Client: The target is HigB toxin, with this sequence: MKVHLIRKETIRKFVEENARSRSSFELWLTAIKFADWAIPPDIKKTFGAADVLGKGCSRVVFDIAGNAYRMICKYAFGETQVHLFICWIGTHAEYSALCSKGDQYTVKQY

The starting minibinder is: QNLPKRYRIIINKKDAAANPSRDGGIIFRIDKGKPNTYMALLIFKDKSMKIGTAILKGDNLVLDVPITESQAKSLQRGNKKPKIILQ

Here is the predicted structure of the unmutated complex.
């Protein structure tokens, strides 16, 4: 199934404030355009470093610009396409802090 | 068995400017602010992907990347085939 990213402008706004992330997000968007996912484990075929979170939260964490940024998305596998919603973007350090509180499963910055 | 090995991938910059093959290939994006540097997205026949960094050397984009032999072979399926050398 093709992937439909909801509210792509969230990335544009983040890149405007974090210019060093631009090339990495552009590459991530290109990879999403070519992605073909049937089940959540298929996300790791496209993004080998991605962390598909457990606990039934339907979330995945992407590495952006190597170890500089993390992006948490919520996914929904529909009948014809995968819907992908951006929950949170921040630095690796901010993600580590988020995880120390267990908030990676619930955070809704966007 | 199918363990990643270090391969060098070499493609002429003029060929890299062509539209990437839907069935696979390598997509390059200039990394603005870094001289002669491109980000590379490798798309394999099984639709798995890997990100790397390429350096423009003369007329060629050159990247070194850990991939399996199967992945290296799968990059040879387009009209503008890169040169791929096991290191």
């Amino acid at each position: 199934m093709k992937v439909h990213l909801i509210r792509k402008e969230t990335i544009r706004k983040f890149v405007e404030e974090n210019a060093r992330s631009r090339s990495s997000f552009e590459l991530w968007l290109t990879a999403i355009k070519f992605a073909d996912w049937a089940i959540p484990p298929d996300i790791k075929k496209t993004f080998g470093a991605a962390d598909v979170l457990g606990k039934g939260c339907s979330r995945v964490v992407f590495d952006i610009a190597g170890n500089a940024y993390r992006m948490i998305c919520k996914y929904a596998f529909g009948e014809t396409q995968v819907h992908l919603f951006i929950c949170w973007i921040g630095t690796h350090a901010e993600y580590s802090a988020l995880c120390s509180k267990g908030d990676q499963y619930t955070v809704k910055q966007y | 068995q199918n363990l990643p090995k270090r391969y060098r991938i070499i493609i002429n910059k003029k060929d890299a400017a062509a539209n990437p093959s839907r069935d696979g290939g390598i997509i390059f994006r200039i990394d603005k602010g870094k001289p002669n540097t491109y980000m590379a997205l490798l798309i394999f026949k099984d639709k798995s992907m890997k990100i790397g960094t390429a350096i423009l050397k003369g007329d060629n984009l050159v990247l070194d990347v850990p991939i399996t032999e199967s992945q290296a072979k799968s990059l040879q399926r387009g009209n503008k085939k890169p040169k791929i050398i096991l290191q």

Consultant: Every binding outcome here comes from assessing the interface of a predicted structure, so structures and outcomes alike are computed rather than measured.

Client: What does Leu41His, in the binder's third strand, do?

Consultant: Predicted binding is much weaker than for the starting design. Leu41 rests against the target's helical residues Leu27, Thr30 and Ala31, whereas the mutant cannot be placed reliably. A polar ring probably suits this largely nonpolar patch poorly.

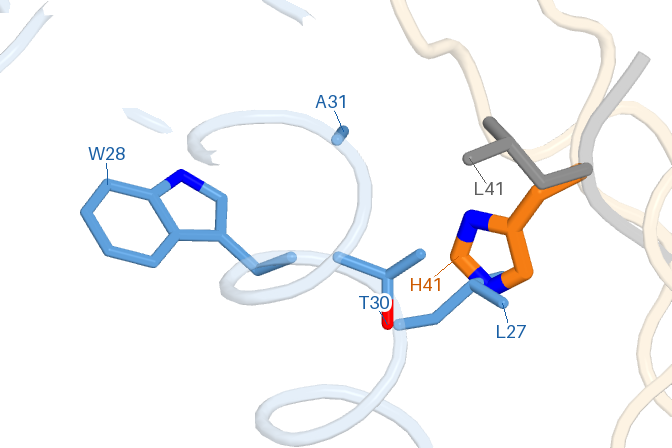
Leu41His overlaid on the earlier pose, with the old side chain gray, the new one orange, and target Leu27, Trp28, Thr30 and Ala31 blue. In every panel, a dashed line is a polar contact in that particular model; the text goes by what most predictions agree on, which may be fewer bonds.

Client: And Arg29Asn, in the second strand?

Consultant: It is predicted to impair binding. Arg29 lies against target Leu27, and asparagine may be too short to do likewise, though the mutant's position is uncertain.

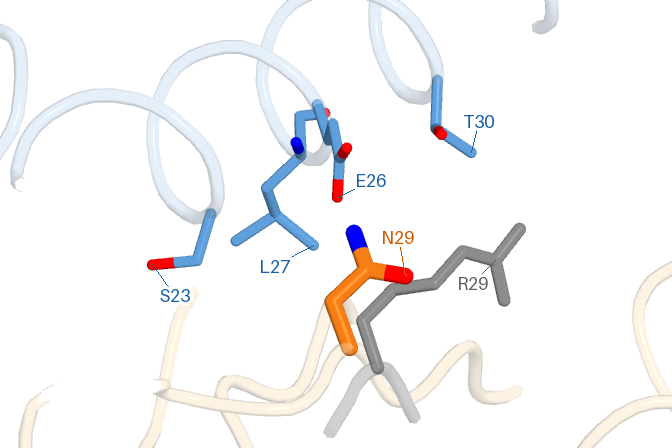
Arg29Asn with target Ser23, Glu26, Leu27 and Thr30.

Client: How does Met39Ser, in the third strand, fare?

Consultant: It is computed to be unfavorable. Methionine spans target Ser23, Ser24 and Leu27, a surface that the much smaller serine probably cannot cover. No dependable binding arrangement emerges for the mutant.

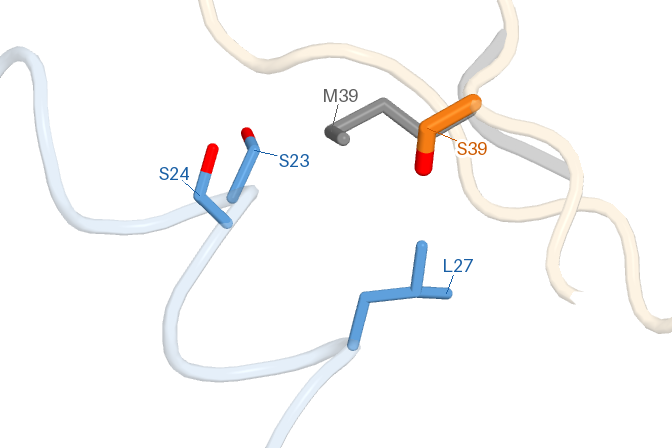
Met39Ser overlaid on the earlier pose, with target Ser23, Ser24 and Leu27.

Client: What about Ile43Thr, farther along that strand?

Consultant: Predicted binding is about the same. Isoleucine meets target Phe34, while threonine only grazes target Thr46. The binder also sits differently, so this does not show that the two are interchangeable. Ile43 stays.

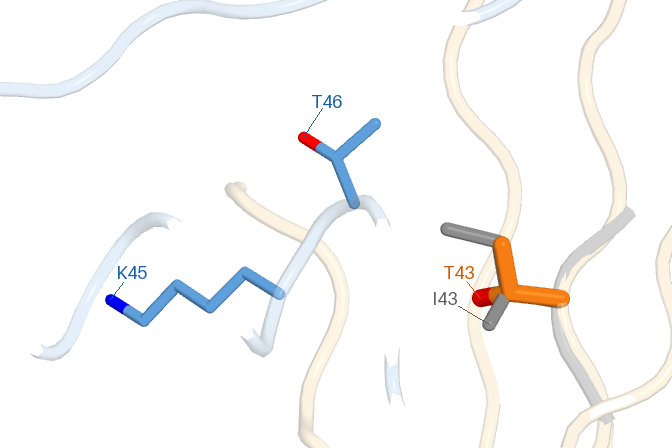
Ile43Thr with target Lys45 and Thr46, the old binder overlaid on the new pose.

Client: What happens with Leu41Ile?

Consultant: It is predicted to destabilize the complex greatly. Leucine's fit against target Leu27, Thr30 and Ala31 gives way to an uncertain placement. Isoleucine is also hydrophobic but branches nearer the backbone, which suggests that shape matters here as well as polarity.

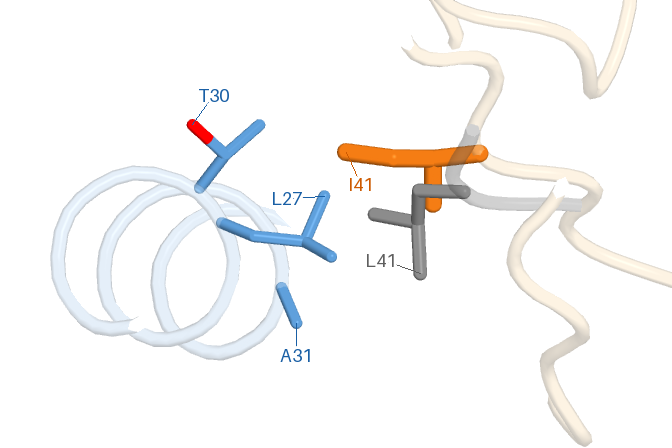
Leu41Ile with target Leu27, Thr30 and Ala31.

Client: And Ile51Lys, in the fourth strand?

Consultant: Predicted binding is weaker. Ile51 makes a hydrophobic contact with target Leu27. Lysine may bring a charge there without compensating interactions, but its placement is too doubtful to tell. The start remains the best design so far.

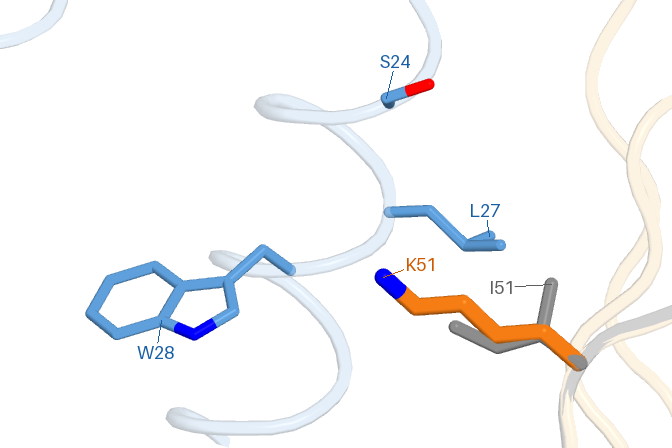
Ile51Lys overlaid on the earlier pose, with target Ser24, Leu27 and Trp28.

Client: What does Lys32Tyr, in a binder loop, do?

Consultant: It is predicted to improve binding greatly. Lysine merely brushes target Ser23, whereas tyrosine lies against target Arg22 and hydrogen-bonds through its backbone to Ser23. The ring plausibly offers arginine a broad surface while removing a like charge. This becomes the best design so far.

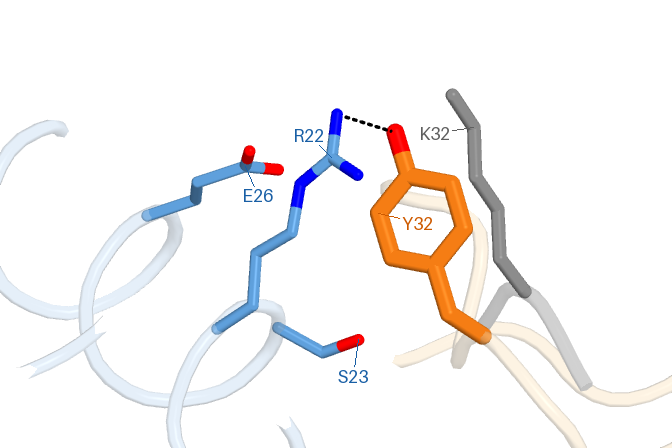
Lys32Tyr with target Arg22, Ser23 and Glu26.

Client: On that design, what about the loop substitution Asp46Glu?

Consultant: It is computed to be highly unfavorable. The backbone of Asp46 hydrogen-bonds to target Lys45, and the mutant has no trustworthy position on the target. Glutamate keeps the charge, so its extra length may disturb the loop, though the contacts do not establish that.

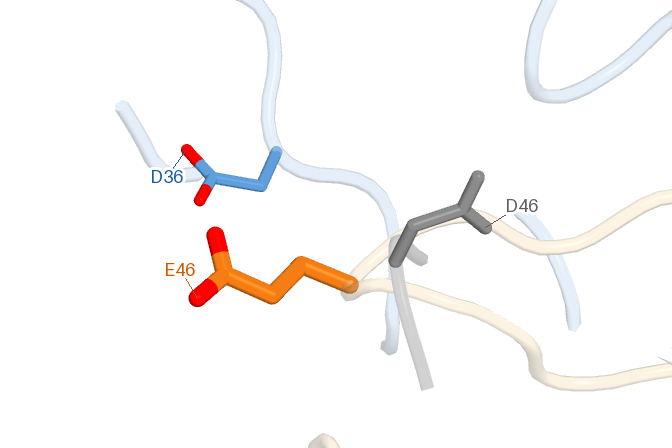
Asp46Glu overlaid on the earlier pose, with target Asp36.

Client: And Pro20Val, in another loop?

Consultant: It is computed to be roughly neutral. Proline has no consistent target contact in this design, and valine only skims target Phe34, apparently too lightly to matter. Pro20 is retained.

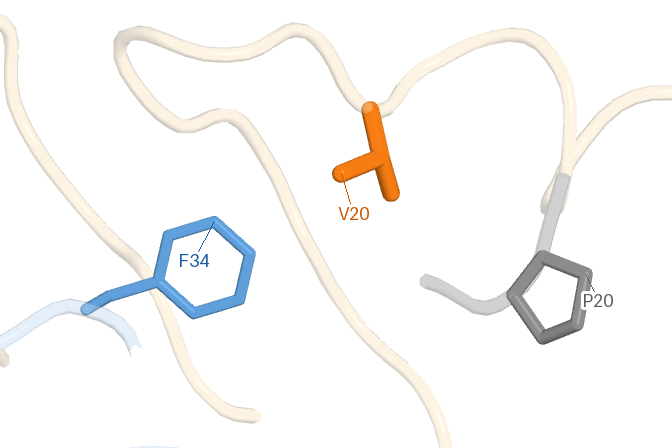
Pro20Val with target Phe34, the old binder overlaid on the new pose.

Client: How about Pro82Leu, in a loop near the binder's C-terminus?

Consultant: Predicted binding is stronger. Neither residue consistently touches the target, and binder Arg29 loses its contact with target Leu27, so the contacts do not explain the gain. Leu82 joins Tyr32 in the best design so far.

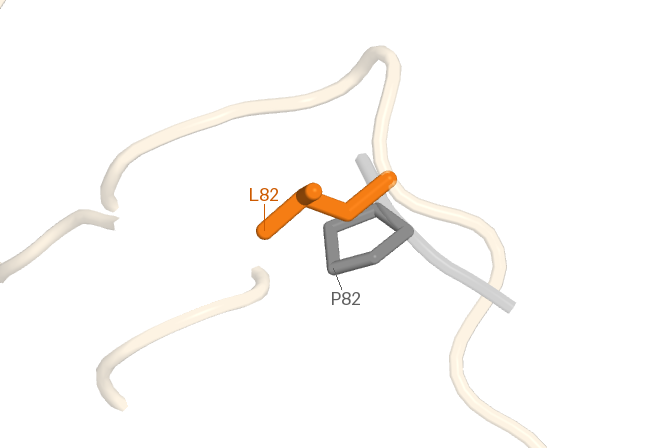
Pro82Leu, with no target residue near enough to be drawn.

Client: What does Tyr32Asp do?

Consultant: Predicted binding is essentially unchanged. Aspartate gives up the contact with target Arg22 but hydrogen-bonds to target Ser23, while binder Arg29 gains packing and a salt bridge with target Glu26. These may offset the missing ring. Tyr32 stays.

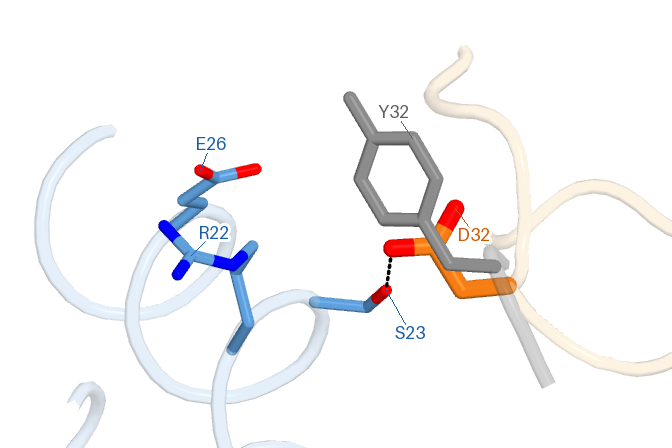
Tyr32Asp with target Arg22, Ser23 and Glu26.

Client: And Ile51Arg?

Consultant: It is predicted to stabilize the complex. Arginine keeps the contact with target Leu27, reaches target Phe47 and hydrogen-bonds to the backbone of target Thr46, although binder Ile30 loses a backbone hydrogen bond to target Ser23. Since lysine is computed to be unfavorable in the starting design, arginine's reach and flat guanidinium group probably count for more than charge alone. Arg51 is carried forward with Tyr32 and Leu82.

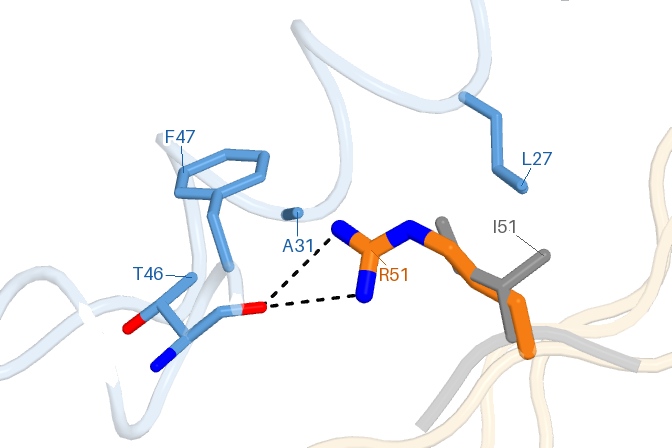
Ile51Arg with target Leu27, Ala31, Thr46 and Phe47.

Client: How does Tyr32Gln compare with that design?

Consultant: It is predicted to impair binding. Tyrosine here both leans on and hydrogen-bonds to target Arg22, besides its backbone bond to target Ser23. Glutamine makes only faint contact with Ser23. Binder Ile30 regains its bond to that serine, but binder Arg51 leaves target Leu27, and the losses seem to outweigh the gain.

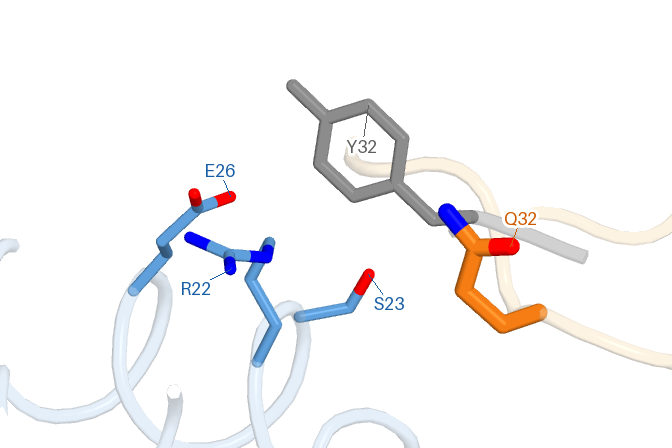
Tyr32Gln with target Arg22, Ser23 and Glu26.

Client: What happens with Met39Val?

Consultant: It is computed to be strongly unfavorable. Valine still meets target Leu27 but loses methionine's contacts with target Ser23 and Ser24, and binder Tyr32 loses its backbone hydrogen bond to Ser23. Being hydrophobic seems insufficient without the length to span this stretch of helix.

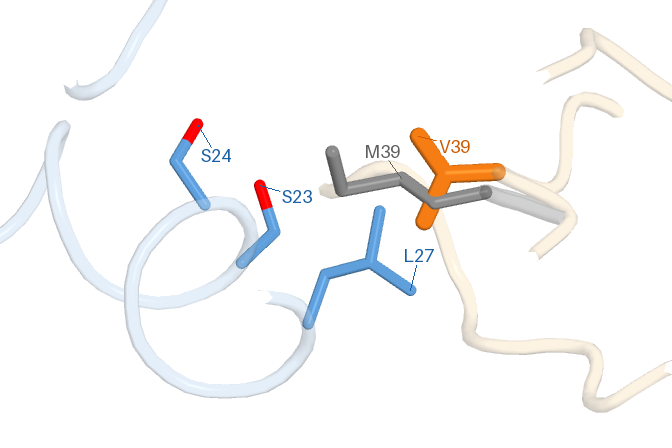
Met39Val with target Ser23, Ser24 and Leu27.

Client: What about Tyr32Lys?

Consultant: Predicted binding is far weaker. Restoring lysine removes the tyrosine that engages target Arg22 and Ser23, and leaves the binder's placement unresolved. Repulsion from Arg22 would fit lysine faring worse than neutral glutamine, while negative aspartate is tolerated in an earlier design.

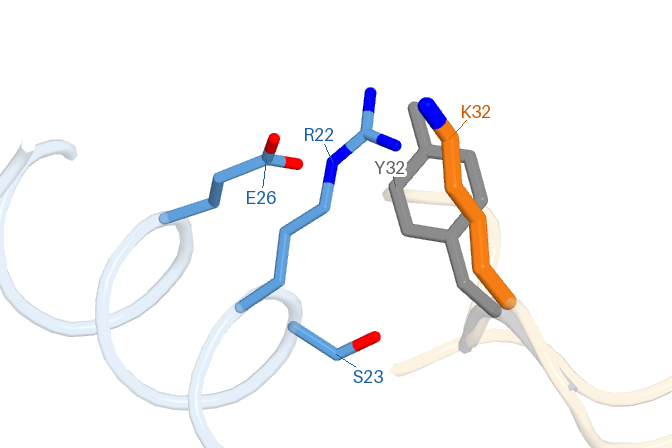
Tyr32Lys overlaid on the earlier pose, with target Arg22, Ser23 and Glu26.

Client: And Met39Thr?

Consultant: This substitution is predicted to destabilize the complex markedly. Of methionine's contacts, threonine keeps only target Leu27. Binder Tyr32 also loses its packing against target Arg22 and its bond to target Ser23, and binder Arg51 its bond to target Thr46. A short side chain here appears to loosen the surrounding interface.

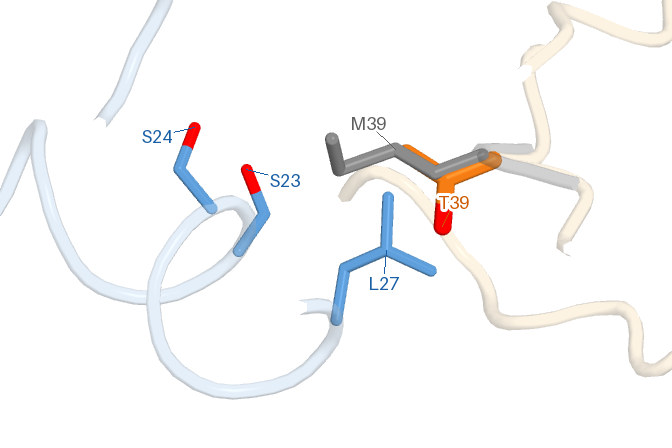
Met39Thr with target Ser23, Ser24 and Leu27.

Client: How does Met39Ser fare in the best design so far?

Consultant: It is predicted to impair binding severely. Without methionine across target Ser23, Ser24 and Leu27, the mutant again has no reliable placement. Serine, threonine and valine all point to a need for reach at this position, and Met39 stays.

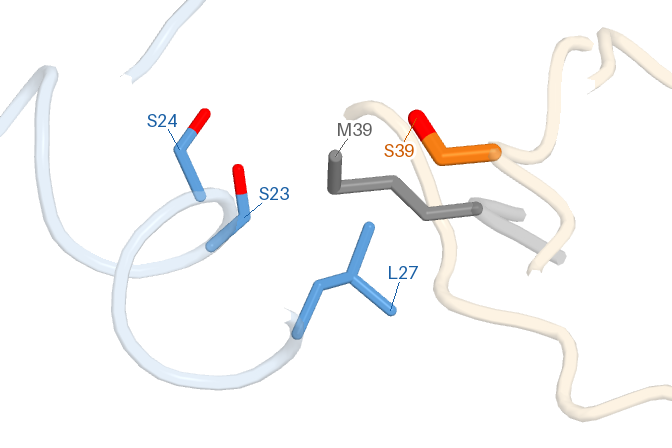
Met39Ser with target Ser23, Ser24 and Leu27.

Client: Which design is best overall?

Consultant: The one combining Lys32Tyr, Ile51Arg and Pro82Leu. Its predicted binding is far stronger than the start's, and its interface is modelled with confidence. Its sequence is: QNLPKRYRIIINKKDAAANPSRDGGIIFRIDYGKPNTYMALLIFKDKSMKRGTAILKGDNLVLDVPITESQAKSLQRGNKKLKIILQ

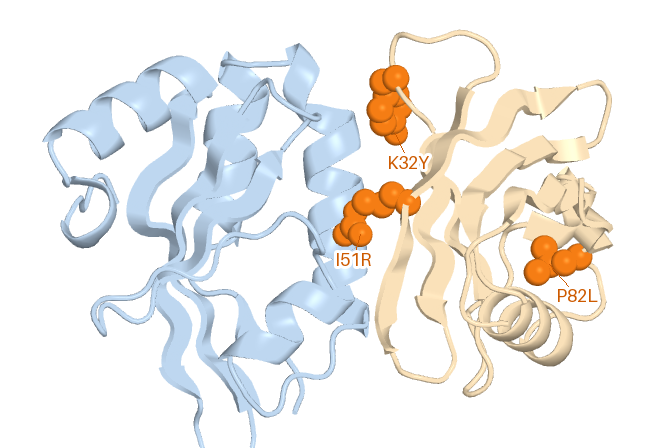
The whole final complex, with the target pale blue, the binder pale orange, and binder Tyr32, Arg51 and Leu82 as orange spheres.

Client: What does this target want from a binder?

Consultant: The predictions favor closely fitted nonpolar side chains along the target helix: a long methionine at binder position 39 across Ser23, Ser24 and Leu27, and leucine at 41 against Leu27, Thr30 and Ala31. In the final model, binder Pro20, Ile27, Ile43 and Met49 extend that surface around target Phe34. The predictions also favor tyrosine at 32 beside target Arg22, with aspartate a possible alternative, and arginine at 51 reaching target Thr46 and Phe47. They prefer arginine to asparagine at 29 and, for no evident reason, leucine to proline at 82. They disfavor short side chains at 39, histidine or isoleucine at 41, lysine or glutamine at 32, lysine at 51 and glutamate at 46.